# Side-chain swaps in an antibody Fv against a bacterial DUF2283 protein

The binder covers a surface of β-strands and adjoining loops on a bacterial DUF2283 domain-containing protein. This face mixes hydrophobic side chains with polar and charged ones, many of them acidic. The binder is an antibody Fv, and both of its chains reach the target.

Target sequence: MRITYDTQADALYIQLREGKFVRNQEVAEGVILDIGEGDVLLGIEILEASTRLSPGDLARVEVLMPLEWVSTSS

Starting design: VH: EVQLVQSGAEVKKPGSSVKVSCKASGGTFNDVVYSWVRQAPGQGLEWMGVINPFYGYTDYAQKFQGRVTITADESTSTAYMELSSLRSEDTAVYYCARSRIGFRHSVFFYWGQGTLVTVSS VL: NFMLTQPHSVSESPGKTVTISCTRSSGSVEGFYVQWYQQRPGSAPTTVIYRGKFRFSGVPDRFSGSIDSSSNSASLTISGLKTEDEADYYCQSYDGSTQSAVFGGGTKLTVL

Backbone model:
Amino acid sequence: MRITYDTQADALYIQLREGKFVRNQEVAEGVILDIGEGDVLLGIEILEASTRLSPGDLARVEVLMPLEWVSTSS
Amino acid sequence: EVQLVQSGAEVKKPGSSVKVSCKASGGTFNDVVYSWVRQAPGQGLEWMGVINPFYGYTDYAQKFQGRVTITADESTSTAYMELSSLRSEDTAVYYCARSRIGFRHSVFFYWGQGTLVTVSS
Amino acid sequence: NFMLTQPHSVSESPGKTVTISCTRSSGSVEGFYVQWYQQRPGSAPTTVIYRGKFRFSGVPDRFSGSIDSSSNSASLTISGLKTEDEADYYCQSYDGSTQSAVFGGGTKLTVL
């Protein structure tokens, strides 16, 4: 998972997986899904991110996950 | 600051090929996609294709399928567009354009300065 | 497949307001978004508006974009016109059926 912020577009992007792009789908104003082949969610775009999130929120990410989710055998 | 610097103008004969480069600076080369757009003299903008450099995915406009090849070299932060079997109608200014992965080829945020390719006998 | 139709040219006096239209022939402008690019003579295009209404960094706030779903069109509005705004303006959208970018024919703005 990669989170990026473009200061010139004021856009936050949450990249969930890679794949061939098919379409964008806006689910709320300025909240856009990036949809790939097979209806796979590739990522989430948040526009005007500085008006939706505080500067501290943009600078800070916490991931709280169960240990069994981060354990992989292959 | 994002910058896209393209290779210089070229004069080509019909039937030959041209390869235009687009060197990126500022930001990360692998977080973005690159499109190529051309503009014939006195005409509008025409999209040619796109590459995602990280996965190597390409899509080409149907008009150019079979004649255009878009590639990328991560080690030099450079995208390339090669057009083969050139005709006089291929005389145009060729632009590279950059977008973020989420926007893909639906939005072009940054543009190179353009490369004039002249095809004449 | 669809087309984006723009007026060939528009003109207006300095300090006034101009609106450039971009009509999509099929599919909704809301579902596929419209971008606007400015191209001054002899220069590369620059991004003005993306996703119908959002200004790219460095674009003056006198530039605005809007969508009208009833006419299936987008508009670029420039208020407080300056002589430096004289340029060609292109709208652009995404064609989901061909997975390609589609540009309008361009509009030449003259500031008298």
């Amino acid at each position: 998972m990669r989170i990026t912020y473009d200061t010139q577009a004021d856009a936050l992007y949450i990249q969930l997986r890679e794949g061939k792009f098919v379409r964008n789908q806006e689910v709320a104003e300025g909240v856009i899904l990036d949809i790939g082949e097979g209806d796979v969610l590739l990522g989430i775009e948040i526009l005007e991110a500085s008006t939706r999130l505080s500067p501290g929120d943009l600078a800070r990410v916490e991931v709280l996950m169960p240990l069994e989710w981060v354990s992989t055998s292959s | 600051e994002v910058q896209l610097v393209q290779s210089g103008a070229e004069v080509k004969k019909p039937g030959s090929s041209v390869k235009v480069s687009c060197k990126a600076s500022g930001g990360t080369f692998n977080d973005v996609v690159y499109s190529w757009v051309r503009q014939a003299p006195g005409q509008g903008l025409e999209w040619m294709g796109v590459i995602n450099p990280f996965y190597g995915y390409t899509d080409y406009a149907q008009k150019f399928q079979g004649r255009v090849t878009i590639t990328a070299d991560e080690s030099t932060s450079t995208a390339y567009m090669e057009l083969s079997s050139l005709r006089s109608e291929d005389t145009a200014v060729y632009y590279c354009a950059r977008s973020r992965i989420g926007f893909r080829h639906s939005v072009f945020f940054y543009w190179g300065q353009g490369t004039l390719v002249t095809v004449s006998s | 497949n669809f087309m984006l139709t723009q007026p060939h040219s528009v003109s207006e006096s300095p300090g006034k307001t101009v609106t450039i239209s971009c009509t999509r022939s099929s599919g909704s402008v809301e579902g596929f978004y419209v971008q606007w690019y400015q191209q001054r003579p002899g220069s590369a295009p620059t991004t003005v508006i993306y996703r119908g209404k959002f200004r790219f960094s460095g674009v003056p706030d006198r530039f605005s974009g809007s969508i009208d779903s009833s006419s299936n069109s987008a508009s670029l509005t420039i208020s407080g016109l300056k002589t430096e705004d004289e340029a060609d303006y292109y709208c652009q959208s995404y064609d989901g059926s061909t997975q390609s970018a589609v540009f309008g024919g361009g509009t030449k703005l003259t500031v008298l």

Structures and outcomes are computed rather than measured, with each effect drawn from a comparison of predicted interfaces. Binder residues carry H: for the heavy chain or L: for the light chain, and target residues have no prefix. Numbering is sequential along each chain and follows no antibody scheme. Each trial is compared with the parent sequence, meaning the best design up to that point.

## Trial 1: H:R100L

In CDR-H3, H:R100 hydrogen-bonds to T4 and lies against D6, forming a salt bridge with it. With H:R100L in place, predicted binding is stronger than for the starting design.

The leucine still touches D6 but makes neither polar bond. Elsewhere, H:F54 meets R2 and L:R51 loses a hydrogen bond to N24. A compact nonpolar side chain may cost less to bury and immobilize here than arginine does. The swap is carried forward.

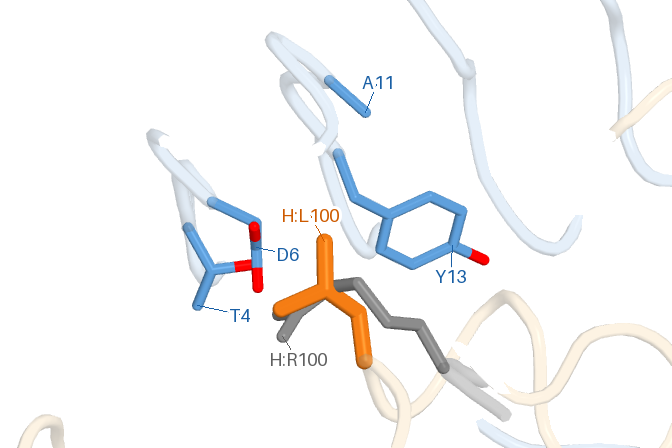
H:R100L beside T4, D6, A11 and Y13, with the old side chain gray, the new one orange and target residues blue. Dashes in these pictures mark polar contacts in a single prediction; the text counts only contacts that most of the models share.

## Trial 2: L:G31F and L:Y94M

L:G31 in CDR-L1 shares a backbone hydrogen bond with N24, and L:Y94 in CDR-L3 rests on F21. The binder is changed to phenylalanine and methionine, respectively, and what follows is a predicted gain in binding.

L:F31 keeps the backbone bond and adds contact with R23, while L:M94 stays on F21. L:K53 gains a salt bridge to E26, and the hydrogen bond from L:Y33 shifts to the E26 backbone. Either swap could be responsible, and both enter the parent sequence.

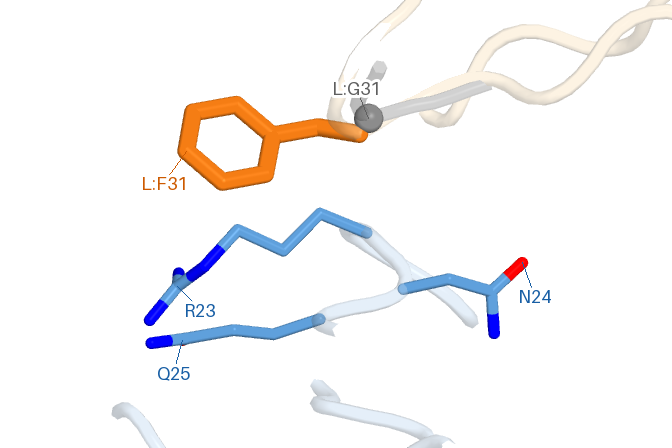
L:G31F with target residues R23, N24 and Q25.

## Trial 3: L:Y33F and L:G96S

L:Y33 in CDR-L1 sits against N24 and I32 and bonds to the E26 backbone. L:G96 in CDR-L3 only grazes K20, F21 and V22. With L:Y33F and L:G96S, the modeled hold on the target tightens.

The phenylalanine keeps the ring contacts without the hydrogen bond, and the serine settles against F21 and V22. A closer fit there may explain the gain, though the swaps are not separated. Both are kept.

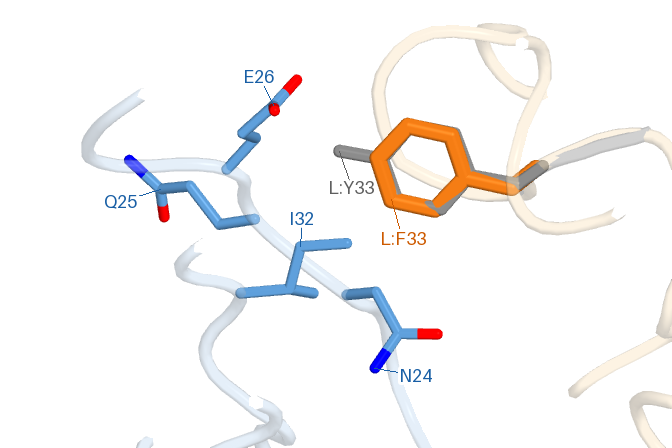
L:Y33F with target residues N24, Q25, E26 and I32.

## Trial 4: L:S57K and L:Q99K

L:S57 in CDR-L2 touches Q8 and shares a backbone hydrogen bond with it. L:Q99 in CDR-L3 lies along K20 and bonds to the F21 backbone. If lysine is introduced at both positions, binding is expected to weaken.

L:K57 preserves the Q8 contacts, but L:K99 only brushes F21 and V22, and H:R104 loses its bond to the G19 backbone. Position L:99 is the likelier cause, since it trades a hydrogen bond for a positive charge near K20. Neither swap is kept.

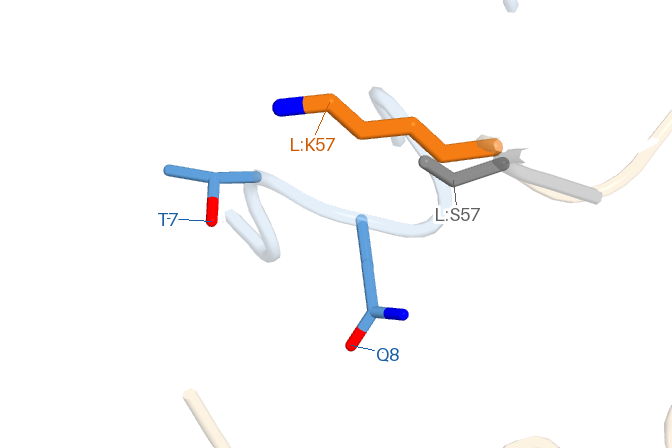
L:S57K with target residues T7 and Q8.

## Trial 5: H:R104P and L:F33Y

H:R104 in CDR-H3 forms a salt bridge with E18 and bonds to the G19 backbone, while L:F33 covers N24 and I32. For the binder carrying H:R104P and L:F33Y, the computed association is disfavored relative to the parent sequence.

Proline makes no lasting target contact. The tyrosine regains its bond to the E26 backbone, but H:Y110 and L:S57 lose theirs to Q8. The missing arginine, a stiffened loop and the restored hydroxyl could each contribute. Both swaps are dropped.

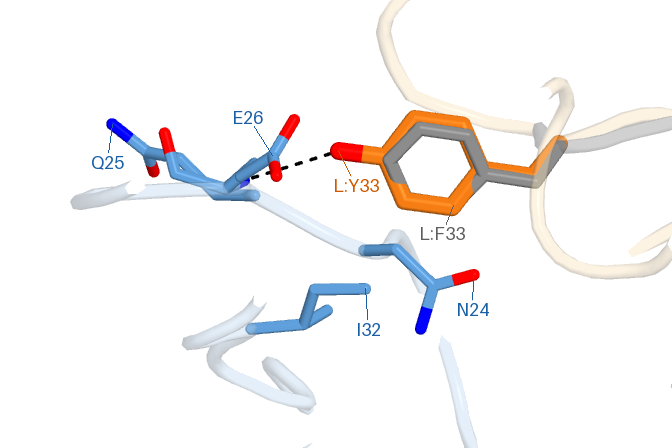
L:F33Y with target residues N24, Q25, E26 and I32.

## Trial 6: H:I101L and L:R51V

H:I101 in CDR-H3 hardly reaches R2 and Q15. L:R51 in CDR-L2 lies across I32 and L47 and forms a salt bridge with E45. The model here carries H:I101L and L:R51V, and the pair appears to impair binding.

The leucine stays peripheral. Valine keeps the hydrophobic contacts but cannot pair with E45, and H:F103 slips off A11 and Y13. The lost salt bridge is a plausible cause, though a shift in CDR-H3 may add to it. The parent sequence stands.

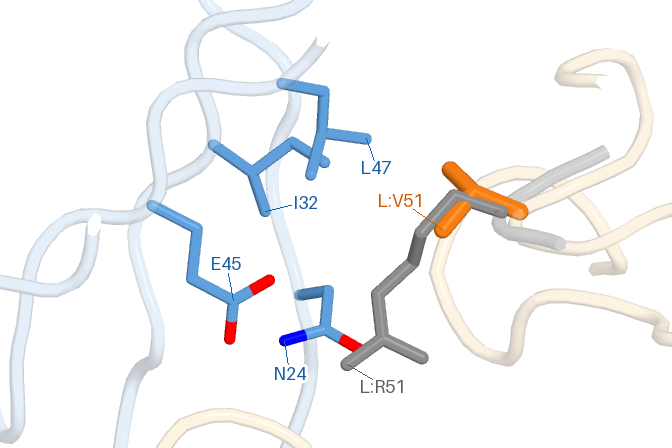
L:R51V with target residues N24, I32, E45 and L47.

## Trial 7: H:N30E

In CDR-H1, the backbone of H:N30 hydrogen-bonds to R2. With H:N30E in place, predicted binding is about the same as for the parent sequence.

The glutamate finds no stable partner, despite the opposite charge of R2. This suggests that the original bond contributes little. The swap is not kept.

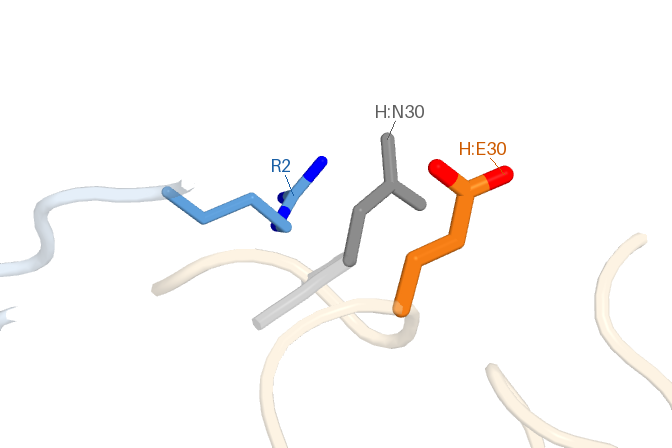
H:N30E with target residue R2.

## Trial 8: H:F54Y and L:R51K

H:F54 in CDR-H2 leans on R2, and L:R51 spans I32, L47 and E45. They are changed to tyrosine and lysine, respectively, with no net effect on predicted binding.

The tyrosine stays on R2. Lysine retains the hydrophobic contacts and the E45 salt bridge and adds a hydrogen bond to N24, while H:Y110 and L:S57 lose their bonds to Q8. Lysine seems able to stand in for arginine, as both end a long chain with a positive charge. Neither swap is adopted.

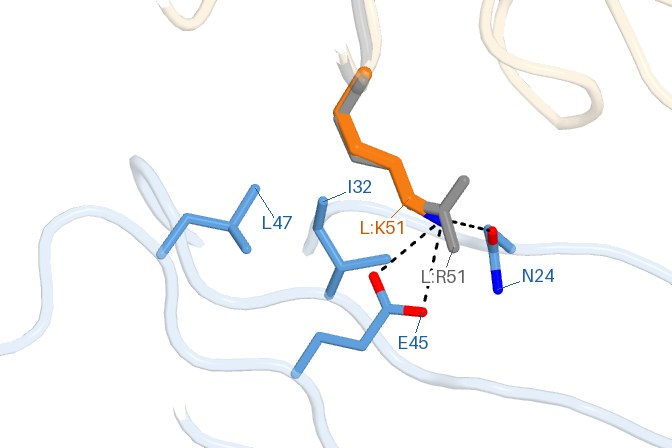
L:R51K with target residues N24, I32, E45 and L47.

## Trial 9: H:G102D and L:M94L

H:G102 in CDR-H3 makes only glancing contact with Y13 and D34, and L:M94 rests on F21. With H:G102D and L:M94L, the predicted hold on the target loosens.

The aspartate forms a salt bridge with R2, bonds to T4 and touches Y13, while the leucine stays on F21. However, H:F54 leaves R2, H:Y55 no longer rests on Q15, and H:F103 leaves Y13. The new contacts may come at the expense of existing ones, although the leucine could also be at fault. Both swaps are dropped.

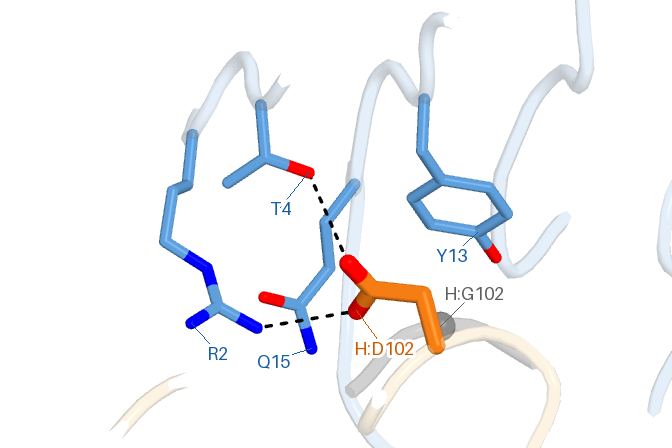
H:G102D with target residues R2, T4, Y13 and Q15.

## Trial 10: L:R51N

L:R51 covers I32 and L47 and pairs its charge with E45. If L:R51N alone is introduced, binding is predicted to weaken.

Asparagine still touches both hydrophobic residues but offers E45 only a neutral hydrogen bond. Together with the valine and lysine trials, this points to a need for positive charge within reach of E45. The arginine stays.

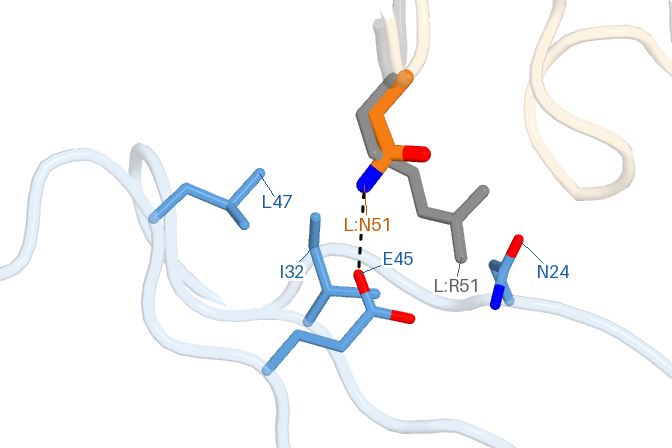
L:R51N with target residues N24, I32, E45 and L47.

## Trial 11: H:N30S and L:F54Y

H:N30 bonds to R2 through its backbone, and L:F54 in CDR-L2 nestles against G30, L47 and E48. For the binder carrying H:N30S and L:F54Y, the modeled association is on par with the parent sequence.

The serine loses touch with R2. The tyrosine keeps the ring contacts and adds hydrogen bonds to E26 and the G30 backbone, but L:K53 loses its salt bridge to E26. These gains and losses may cancel, and neither swap is kept.

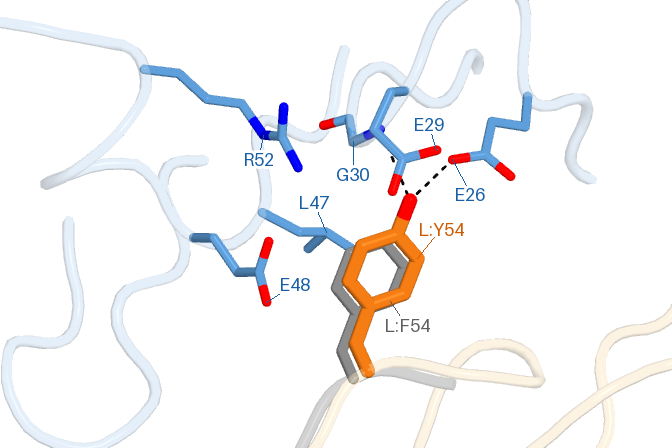
L:F54Y with target residues E26, E29, G30, L47, E48 and R52.

## Trial 12: H:V32Y

H:V32 in CDR-H1 has no consistent contact with the target. What is modeled here is H:V32Y, and it appears to leave binding unaffected.

The tyrosine reaches far enough to hydrogen-bond to D6, while H:R104 loses its bond to the G19 backbone amid other shifts. The new bond may do little more than replace one with water. The parent sequence is unchanged.

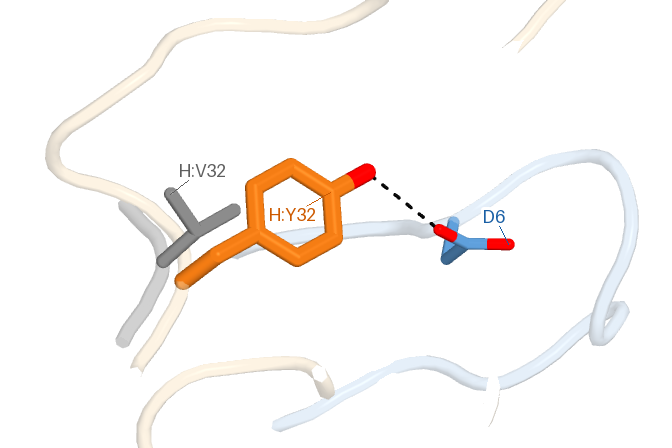
H:V32Y with target residue D6.

## Trial 13: H:D31E and H:G102I

H:D31 in CDR-H1 sits against T4, and H:G102 skims Y13 and D34. With H:D31E and H:G102I in place, computed binding is weaker than for the parent sequence.

The glutamate trades T4 for a salt bridge with R2. The isoleucine contacts Y13, which H:F103 lets go, and H:Y110 no longer rests on D6. As in trial 9, a side chain at H:102 may crowd the loop or restrict its shape, but a second swap again clouds the cause. Neither is carried forward.

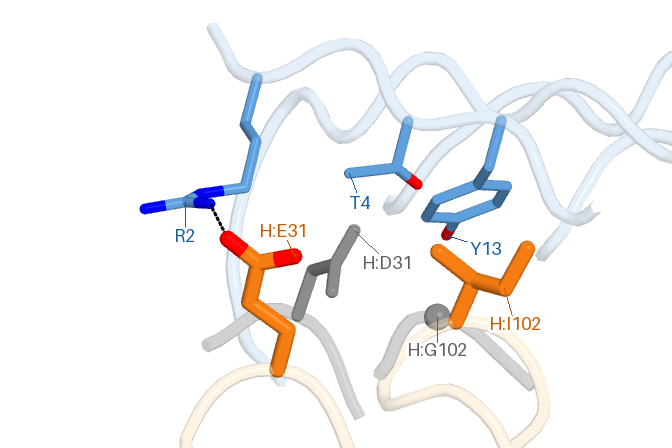
H:G102I and H:D31E with target residues R2, T4 and Y13.

## Trial 14: H:I101F and L:F54Y

H:I101 lies at the fringe of R2 and Q15, while L:F54 meets G30, L47 and E48. The binder is changed by H:I101F and L:F54Y, and no net effect on binding is predicted.

H:F101 now covers A11, Y13, E45 and L47, while H:F103 gives up A11, Y13 and E45. One ring appears largely to replace the other. L:Y54 again bonds to E26 and the G30 backbone without evident benefit. The parent sequence stands.

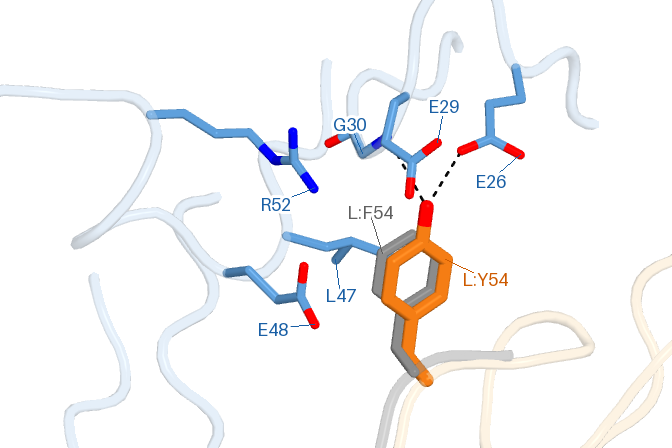
L:F54Y beside target residues E26, E29, G30, L47, E48 and R52.

## Trial 15: H:N30S and H:Y55E

H:N30 has its backbone bond to R2. H:Y55 in CDR-H2 lies against Q15 and E18 and hydrogen-bonds to Q15. With H:N30S and H:Y55E, the computed hold on the target is essentially unchanged.

The serine leaves R2, and the glutamate loses Q15 and sits near the like charge of E18. These contacts would suggest a penalty, so they do not explain the result. Neither swap is kept.

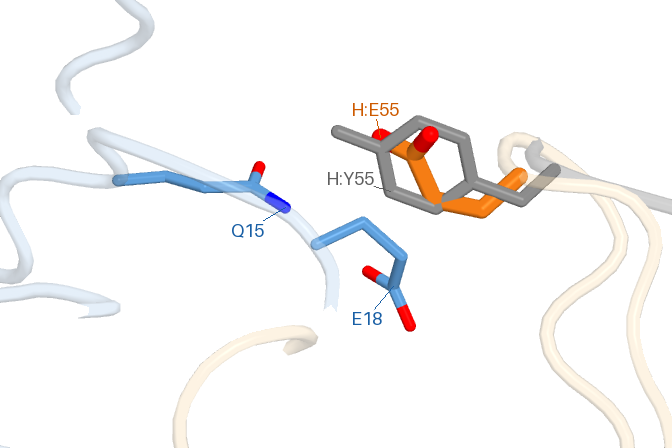
H:Y55E with target residues Q15 and E18.

## Trial 16: H:N30Q

H:N30 engages the target only through its backbone bond to R2. If H:N30Q is introduced, binding is expected to stay about the same.

Like glutamate and serine before it, glutamine makes no persistent contact, so this position probably bears little load. The asparagine remains.

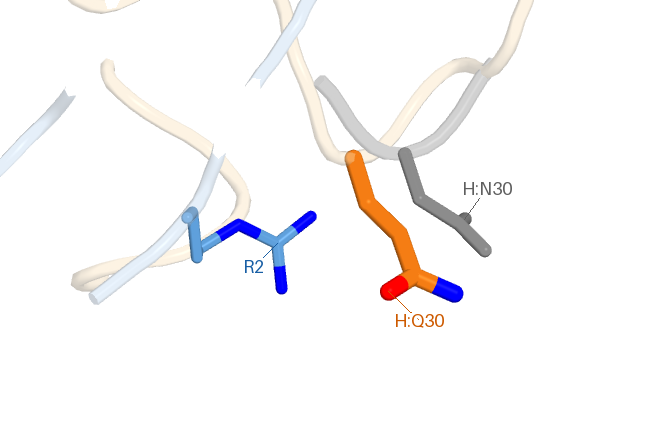
H:N30Q with target residue R2.

## Trial 17: L:F56Y

L:F56 in CDR-L2 lies over the target loop at Q8 and A9. For the binder carrying L:F56Y, the predicted association is on par with the parent sequence.

The tyrosine ring makes the same contacts, and its hydroxyl seems neither to find a partner nor to get in the way. The swap is not adopted.

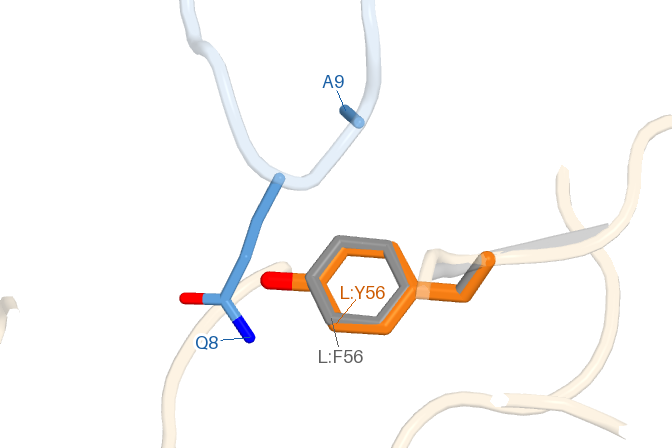
L:F56Y with target residues Q8 and A9.

## Trial 18: L:F31S

L:F31 rests against R23 and Q25 and shares a backbone hydrogen bond with N24. The modeled swap is L:F31S, and it appears to leave binding unaffected.

Serine loses the ring contacts but keeps the backbone bond, so the ring looks dispensable. The gain in trial 2 may therefore come from L:Y94M, or simply from replacing a flexible glycine. The swap is not kept.

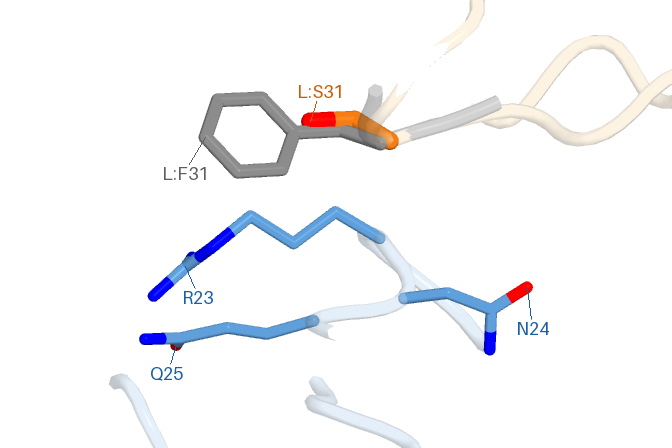
L:F31S with target residues R23, N24 and Q25.

## The design with H:R100L, L:G31F, L:Y33F, L:Y94M and L:G96S

The best design overall is the one from trial 3. Its predicted binding is far better than that of the start, and its interface is modeled with moderate confidence.

Final design: VH: EVQLVQSGAEVKKPGSSVKVSCKASGGTFNDVVYSWVRQAPGQGLEWMGVINPFYGYTDYAQKFQGRVTITADESTSTAYMELSSLRSEDTAVYYCARSLIGFRHSVFFYWGQGTLVTVSS VL: NFMLTQPHSVSESPGKTVTISCTRSSGSVEFFFVQWYQQRPGSAPTTVIYRGKFRFSGVPDRFSGSIDSSSNSASLTISGLKTEDEADYYCQSMDSSTQSAVFGGGTKLTVL

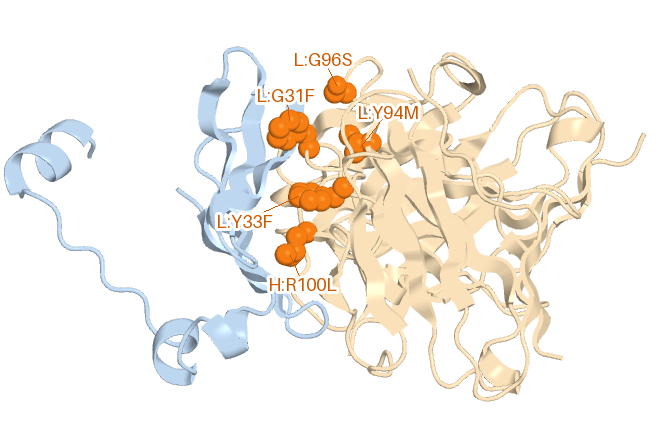
The whole final complex, with the target pale blue, the binder pale orange and side chains that differ from the start as orange spheres.

## What this target wants from a binder

The predictions favor a long, positively charged side chain at L:51, lying over I32 and L47 and pairing with E45. Arginine serves, and lysine appears to as well. At H:100, beside D6, they favor leucine over arginine despite the lost salt bridge. These preferences have the firmest support, since each position is tested by a lone swap.

Aromatic rings supply much of the remaining modeled interface. H:F103, L:Y50 and L:F54 surround L47, while H:F109, H:Y110 and L:F56 cover the loop at Q8 and A9. Tyrosine seems tolerated at H:54, L:54 and L:56, with no evident gain.

Paired swaps give more tentative support to phenylalanine at L:33 against I32, and to methionine at L:94 and serine at L:96 against F21. They also favor keeping glycine at H:102, glutamine at L:99 for the F21 backbone, and arginine at H:104 for E18 and G19.

The predictions argue against short neutral residues at L:51 and, less certainly, against aspartate or isoleucine at H:102, proline at H:104 and lysine at L:99. The swaps tried at H:30, H:32 and H:55 offer no predicted gain. A new contact is best weighed against whatever it displaces, because on this surface added bonds often leave predicted binding no stronger.